# Designing a nanobody against a bacterial thioredoxin-like fold domain-containing protein

The target, a bacterial thioredoxin-like fold domain-containing protein: MKILVFSKKDISVIEENYLKDFYDTLQRDNYEVVPVDTEEVDGIAKAEIYDIYSTPSVVVTTNDGTFIQGWKGEIPPLSEVKYYLLT

The starting nanobody binder, numbered sequentially along its chain: QVQLVETGGGLVQAGGSLRLSCAASGNIFSIQVMGWYRQAPGKQRELVAAISRDGRTVYADSVQGRFTISRDNAKNAVYLQMNSLTPEDTAVYFCNALELTRGGPIKLYLYWGQGTQVTVSS

A model of the two together, with the target as the first chain:
Amino acid sequence: MKILVFSKKDISVIEENYLKDFYDTLQRDNYEVVPVDTEEVDGIAKAEIYDIYSTPSVVVTTNDGTFIQGWKGEIPPLSEVKYYLLT
Amino acid sequence: QVQLVETGGGLVQAGGSLRLSCAASGNIFSIQVMGWYRQAPGKQRELVAAISRDGRTVYADSVQGRFTISRDNAKNAVYLQMNSLTPEDTAVYFCNALELTRGGPIKLYLYWGQGTQVTVSS
């Protein structure tokens, strides 16, 4: 499973700290967390694939990129993401 | 189709305990995740706890240390032991199951119970 986190480079200190805690916790549990910069060309292309038009957003995929679940325009509680990672 | 039936809800005083049970029936292939969500009046439904087929668990922060989820794979049943209940735990509790197929295109099937009322009085 991969966790794609869509964001811009310039975010608030509060959002940055929340994202850091989000990353640190998921990486500690050996999940592949993929930051996606929606201001870069590759990030824009990836956002289009998963229908992401606002940030921050979170998408859970299989290792080959198949969509499982997404939270568009928000970062959900970690427990809500981890539910889909129990597969 | 899979059907989920919850039991064990009711009225309890603050500080008390309840045990919720949920059993899956119907055309079951392989249920990967079973869990509990709750919805209080005027609030969005939220995850309470979930458990994988191999026993990995997730808890909402608000219930960590007070609630314990367990599962019986042979019965396709999930249980939620709720201790040290407070009025803030008052909600309709919904059983939930996630089935994920891998024998071709991955398909996700999400099943919900009808819900059981838990009321914690002060």
């Amino acid at each position: 499973m991969k966790i794609l986190v869509f964001s811009k480079k310039d975010i608030s200190v509060i959002e940055e700290n929340y994202l850091k805690d989000f990353y640190d916790t998921l990486q500690r549990d050996n999940y592949e967390v993929v930051p996606v910069d929606t201001e870069e060309v590759d990030g824009i292309a990836k956002a289009e694939i998963y229908d992401i038009y606002s940030t921050p957003s979170v998408v859970v995929t299989t290792n080959d990129g198949t969509f499982i679940q997404g939270w568009k325009g928000e970062i959900p509680p970690l427990s809500e993401v981890k539910y889909y990672l129990l597969t | 189709q899979v059907q989920l039936v919850e039991t064990g809800g009711g009225l309890v005083q603050a500080g008390g305990s309840l045990r919720l049970s949920c059993a899956a029936s119907g055309n079951i292939f392989s249920i990967q995740v079973m869990g509990w969500y709750r919805q209080a009046p005027g609030k969005q439904r939220e995850l309470v706890a979930a458990i994988s087929r191999d026993g990995r668990t997730v808890y909402a922060d608000s219930v960590q240390g007070r609630f314990t989820i367990s599962r019986d794979n042979a019965k396709n049943a999930v249980y939620l032991q709720m201790n040290s209940l407070t009025p803030e735990d008052t909600a309709v509790y919904f059983c939930n199951a996630l089935e994920l197929t891998r024998g071709g295109p991955i398909k996700l099937y999400l099943y919900w119970g009808q819900g059981t009322q838990v009321t914690v009085s002060s």

Every structure and binding outcome here is computed, not measured.

## Trial 1

Q: How is V33I/S52N predicted to fare against the target, compared with the starting design?

A: It fares better and becomes the parent, the best design so far. In CDR1, I33 keeps valine's contacts with target Y83, L86 and T87. In CDR2, N52 still rests against target L86 and adds a hydrogen bond to its backbone, while binder R56 loses one there. Isoleucine's extra carbon and asparagine's longer reach may both help.

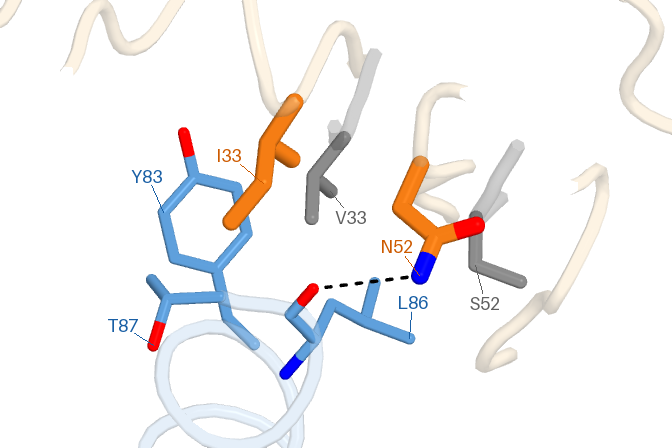
V33I/S52N beside target Y83, L86 and T87, with old side chains gray, new ones orange and target residues blue. Each close-up shows one of several predicted models, with close polar atoms joined by dashes; some don't hold up in repeat predictions, and the text doesn't count them.

## Trial 2

Q: Is the binder with I33Y/A50G/R56K predicted to be weaker or stronger than the parent?

A: Much weaker, with no reliable placement on the target. Binder I33 and A50 both touch target Y83 in the parent, while binder R56 is peripheral. Tyrosine may crowd the target's ring, and glycine removes a methyl group that lies against it.

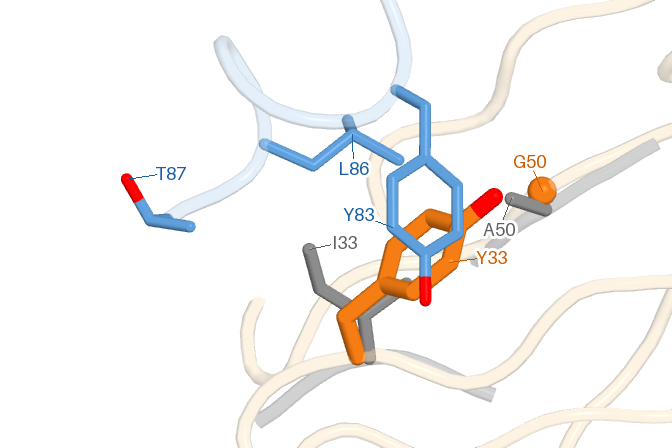
I33Y/A50G overlaid on the parent's pose, near target Y83, L86 and T87.

## Trial 3

Q: Up, down or flat: predicted binding after N52K/L108I?

A: Sharply down, and no convincing complex forms. Lysine replaces the short amide that bonds to the backbone of target L86 and may be too long for that role. Isoleucine also reshapes the side chain facing target I68.

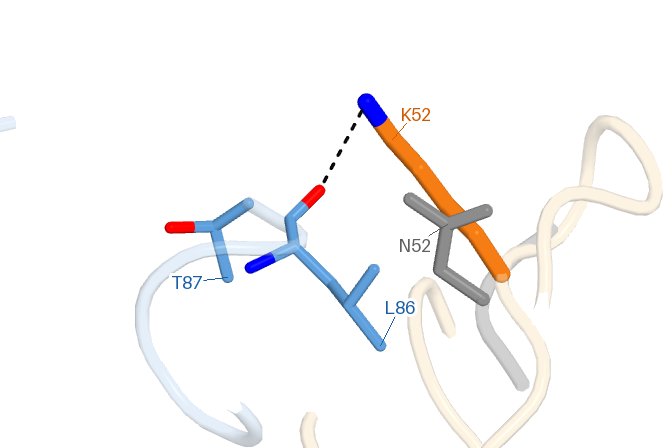
N52K beside target L86 and T87.

## Trial 4

Q: What, in brief, is the computed binding consequence of L108I/L110P?

A: Reduced binding. In CDR3, I108 still meets target I68, but P110 gives up leucine's contact with target Y83, and binder N96 stops packing against that ring too. Poorer coverage of the tyrosine is a plausible cause, and proline may also strain the binder's backbone.

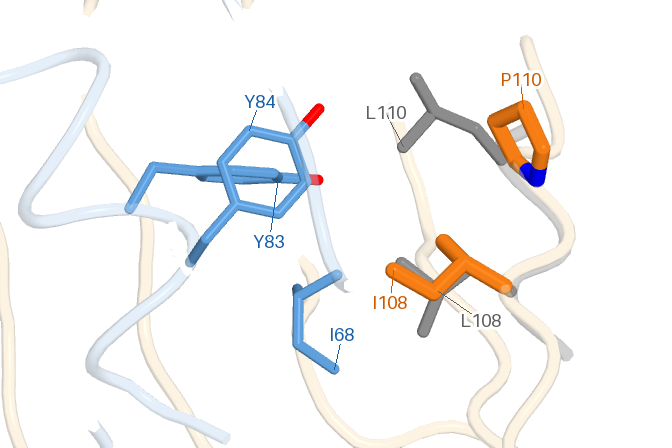
L108I/L110P with target I68, Y83 and Y84.

## Trial 5

Q: How should Q32N/T57I/V58D rank against the parent in predicted binding?

A: Far below it, without a dependable bound structure. Binder Q32 and T57 only graze the target in the parent, whereas V58 lies against target K82 and L86. Placing a charged aspartate beside that leucine may be costly, despite the nearby lysine.

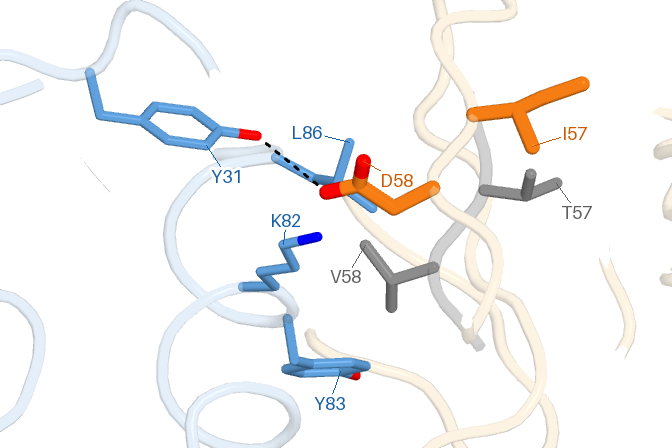
T57I/V58D near target Y31, K82, Y83 and L86.

## Trial 6

Q: Compared with the parent, how is V58I/I106L/L110V expected to fare?

A: It fares far worse. Binder I58 adds target Y83 to its contacts, and binder L106 keeps the contact with target T66, but the shorter V110 no longer reaches target Y83. That loss may contribute, though the contacts do not explain so large a drop.

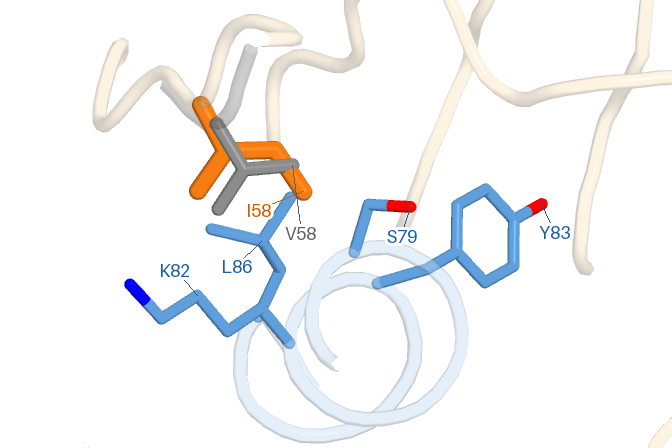
V58I among target S79, K82, Y83 and L86.

## Trial 7

Q: Weaker or stronger in the prediction: the binder with Q32N/R56E/T101R?

A: Neither; it is about level, and the parent stays. Binder positions 32 and 56 only brush the target before and after, and position 101 has no lasting contact. Binder N52 loses its packing against target L86, but these outlying positions seem tolerant, even of a charge reversal at 56.

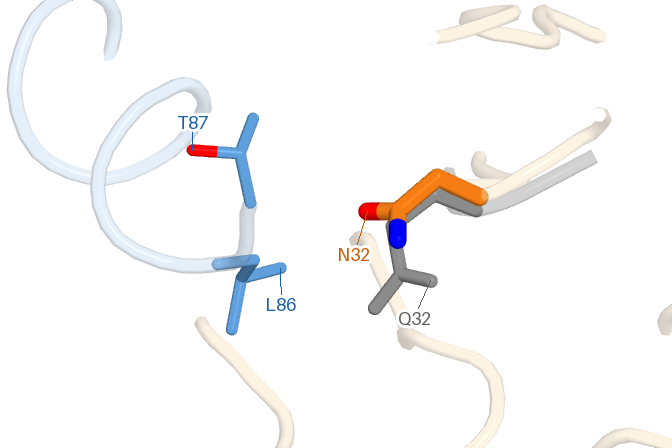
Q32N beside target L86 and T87.

## Trial 8

Q: Does modelled binding go up, go down or stay flat after V58A/A97L?

A: Down. Alanine at binder position 58 keeps the contact with target K82 but loses target L86, suggesting that valine's two methyl groups provide useful hydrophobic cover. Binder position 97 hardly meets target Y83 with either side chain.

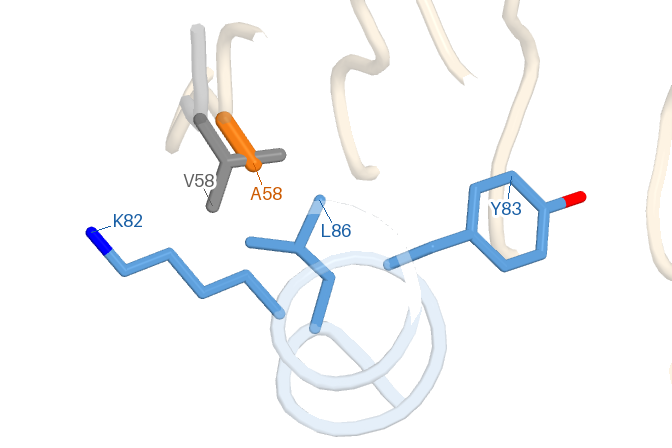
V58A with target K82, Y83 and L86.

## Trial 9

Q: How would you summarise the predicted effect of N52R/L98F/I106K?

A: Greatly reduced binding, with no trustworthy placement. In the parent, binder N52 bonds to target L86, binder L98 lies against target Y83 and Y84, and binder I106 meets target T66. Two long, positive side chains and a bulky ring could each disturb this fit.

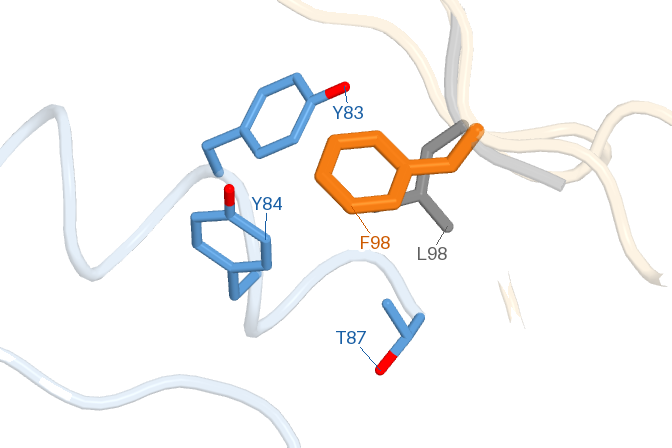
L98F overlaid on the parent's pose, near target Y83, Y84 and T87.

## Trial 10

Q: Where does I33L/R56F/L110S rank against the parent in computed binding?

A: Far below, and its position on the target is uncertain. Binder I33 and L110 both cover target Y83 in the parent. Leucine shifts the branching of the first and serine strips hydrophobic bulk from the second, which probably matters more than a ring at peripheral position 56.

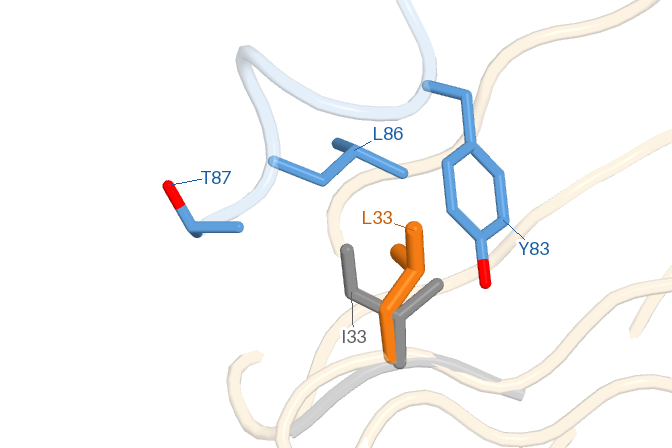
I33L overlaid on the parent's pose, near target Y83, L86 and T87.

## Trial 11

Q: How is L98I/I106A predicted to fare relative to the parent?

A: It fares much worse, yielding no reliable complex. Isoleucine branches closer to the backbone than leucine and may fit poorly against target Y83 and Y84. Alanine also removes most of the side chain that meets target T66, so either substitution could be responsible.

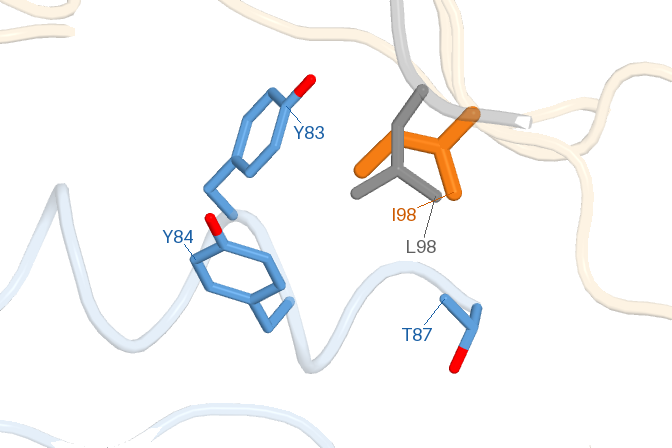
L98I beside target Y83, Y84 and T87.

## Trial 12

Q: Should we expect weaker or stronger binding with I51L/N96G/L100Q?

A: Much weaker predicted binding, with no settled placement. Glycine removes the binder N96 side chain, which touches and hydrogen-bonds to target Y83, and glutamine puts a polar group where binder L100 meets target T87. Both look likelier causes than the change at binder I51, which scarcely reaches target L86.

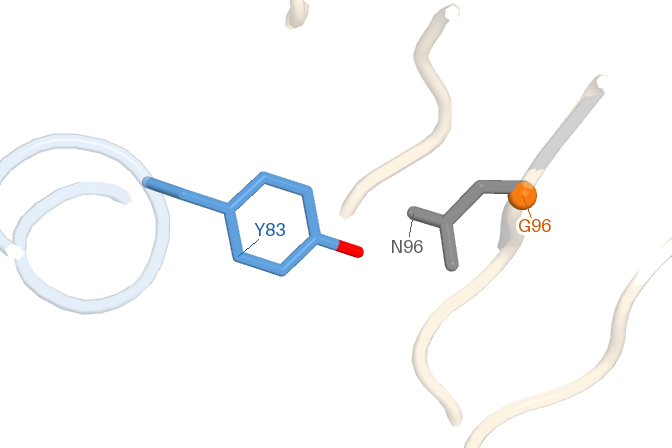
N96G overlaid on the parent's pose, near target Y83.

## Trial 13

Q: Up, down or flat: computed binding after I33V/L108F/L110I?

A: Down. Binder V33 keeps the same target neighbours, and F108 reaches target T87 as well as I68. Binder I110 touches target Y84 instead of Y83. That shift, together with the smaller valine, may leave target Y83 less snugly enclosed.

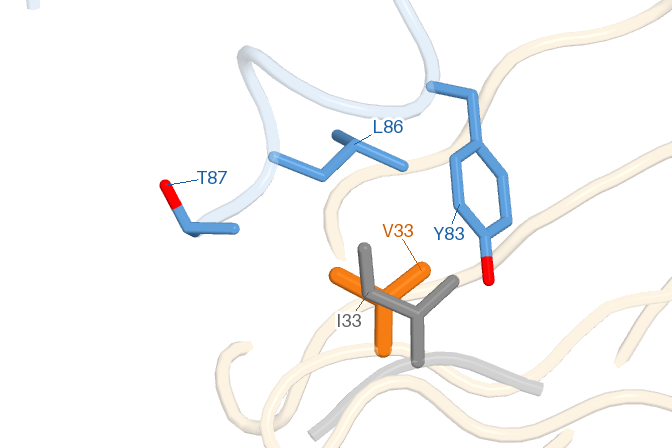
I33V with target Y83, L86 and T87.

## Trial 14

Q: What is the modelled consequence of I33L/N52D/R56G for binding?

A: Greatly reduced binding, without a credible bound arrangement. Unlike asparagine, aspartate's side chain normally cannot donate a hydrogen bond, so the link to the backbone of target L86 may fail. Leucine also changes the shape facing target Y83, and glycine may loosen CDR2.

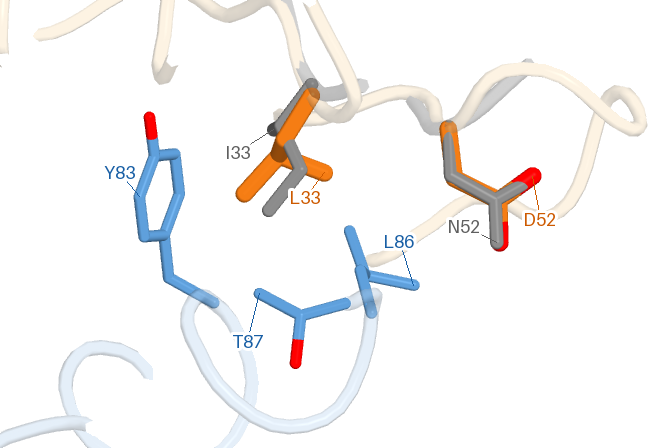
I33L/N52D overlaid on the parent's pose, near target Y83, L86 and T87.

## Trial 15

Q: How does N52F/L98Y rank against the parent in expected binding?

A: Far below it, and it cannot be placed reliably. Phenylalanine has no polar group to offer the backbone of target L86, while tyrosine may be too bulky where binder L98 meets target Y83 and Y84.

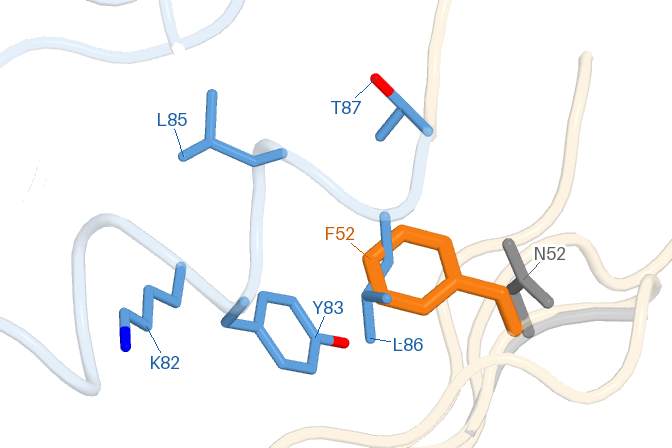
N52F overlaid on the parent's pose, near target K82, Y83, L85, L86 and T87.

## Trial 16

Q: How does I33N/N52Y/R56H fare against the parent in the prediction?

A: It fares far worse, with no convincing complex. Asparagine puts a polar amide where binder I33 covers target Y83, L86 and T87, and tyrosine may overfill the space beside target L86. The change at outlying binder position 56 probably matters less.

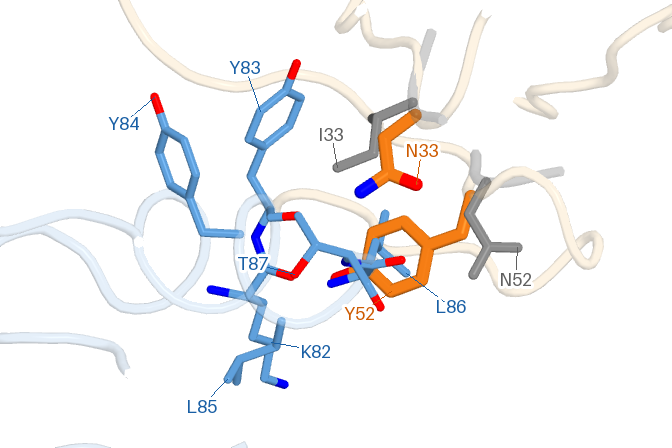
I33N/N52Y overlaid on the parent's pose, near target K82 through T87.

## Trial 17

Q: Weaker or stronger, as modelled: the binder with R56E/T57I/L110H?

A: Stronger, and it becomes the parent. Binder H110 keeps leucine's contact with target Y83 and also packs against and hydrogen-bonds to target Y84. Binder E56 and I57 remain marginal contacts. Elsewhere, binder Q32 gains a hydrogen bond to the backbone of target L86, while binder N96 and L98 lose packing against target Y83 and Y84, respectively. Histidine's flat, polar ring plausibly suits the two tyrosines, but no variant isolates its effect.

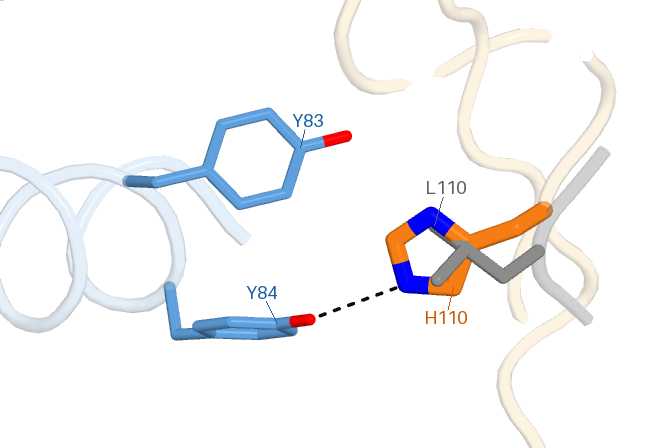
L110H beside target Y83 and Y84.

## Trial 18

Q: In summary, what is N52M/L98S predicted to do to binding?

A: It greatly reduces binding, leaving no dependable placement, so the parent stays. Methionine lacks the amide that bonds to the backbone of target L86, and small, polar serine is unlikely to replace leucine against target Y83.

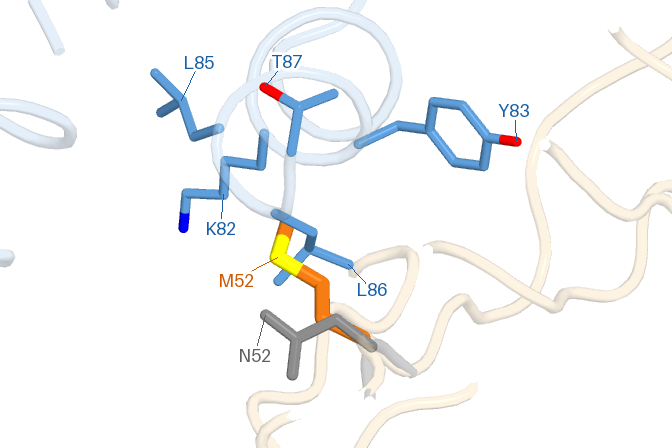
N52M overlaid on the parent's pose, near target K82, Y83, L85, L86 and T87.

## The final design

The best design carries V33I/S52N/R56E/T57I/L110H, from trials 1 and 17. It is predicted to bind far better than the start, with moderate confidence in its modelled interface.

Final sequence: QVQLVETGGGLVQAGGSLRLSCAASGNIFSIQIMGWYRQAPGKQRELVAAINRDGEIVYADSVQGRFTISRDNAKNAVYLQMNSLTPEDTAVYFCNALELTRGGPIKLYHYWGQGTQVTVSS

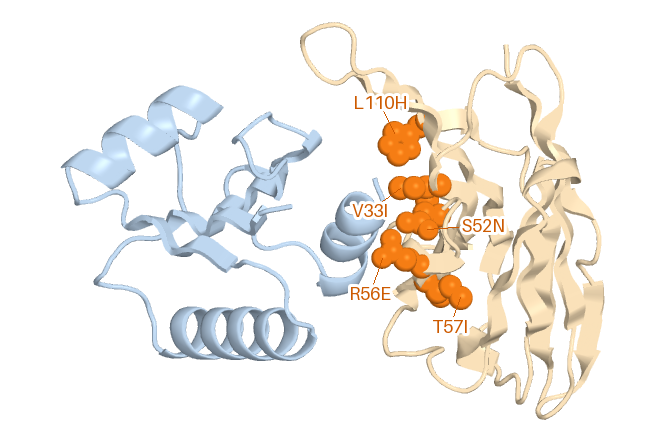
The final complex, with the target pale blue, the binder pale orange and side chains that differ from the start as orange spheres.

## What this target wants

The predictions favor a close, mostly hydrophobic fit around target Y83 and L86, supported by hydrogen bonds. Binder I33, L47, A50, L98 and H110 surround target Y83, and binder N96 bonds to it. Binder V58 covers target S79, K82 and L86, while binder L100, I106 and L108 extend the interface to target T87, T66 and I68.

The favored binder side chains are isoleucine at 33, valine at 58 and leucine at 98 for packing, asparagine at 52 for the backbone of target L86, and histidine at 110 for target Y83 and Y84. Binder positions 56, 57 and 101 appear more forgiving.

Because substitutions always come in groups, these preferences are inferences. The predictions argue against bulky or charged residues at binder position 52, aromatic or polar ones at 33 and 98, and any residue at 110 that lets go of target Y83. Even swaps among leucine, isoleucine and valine deserve caution at the centre of this interface.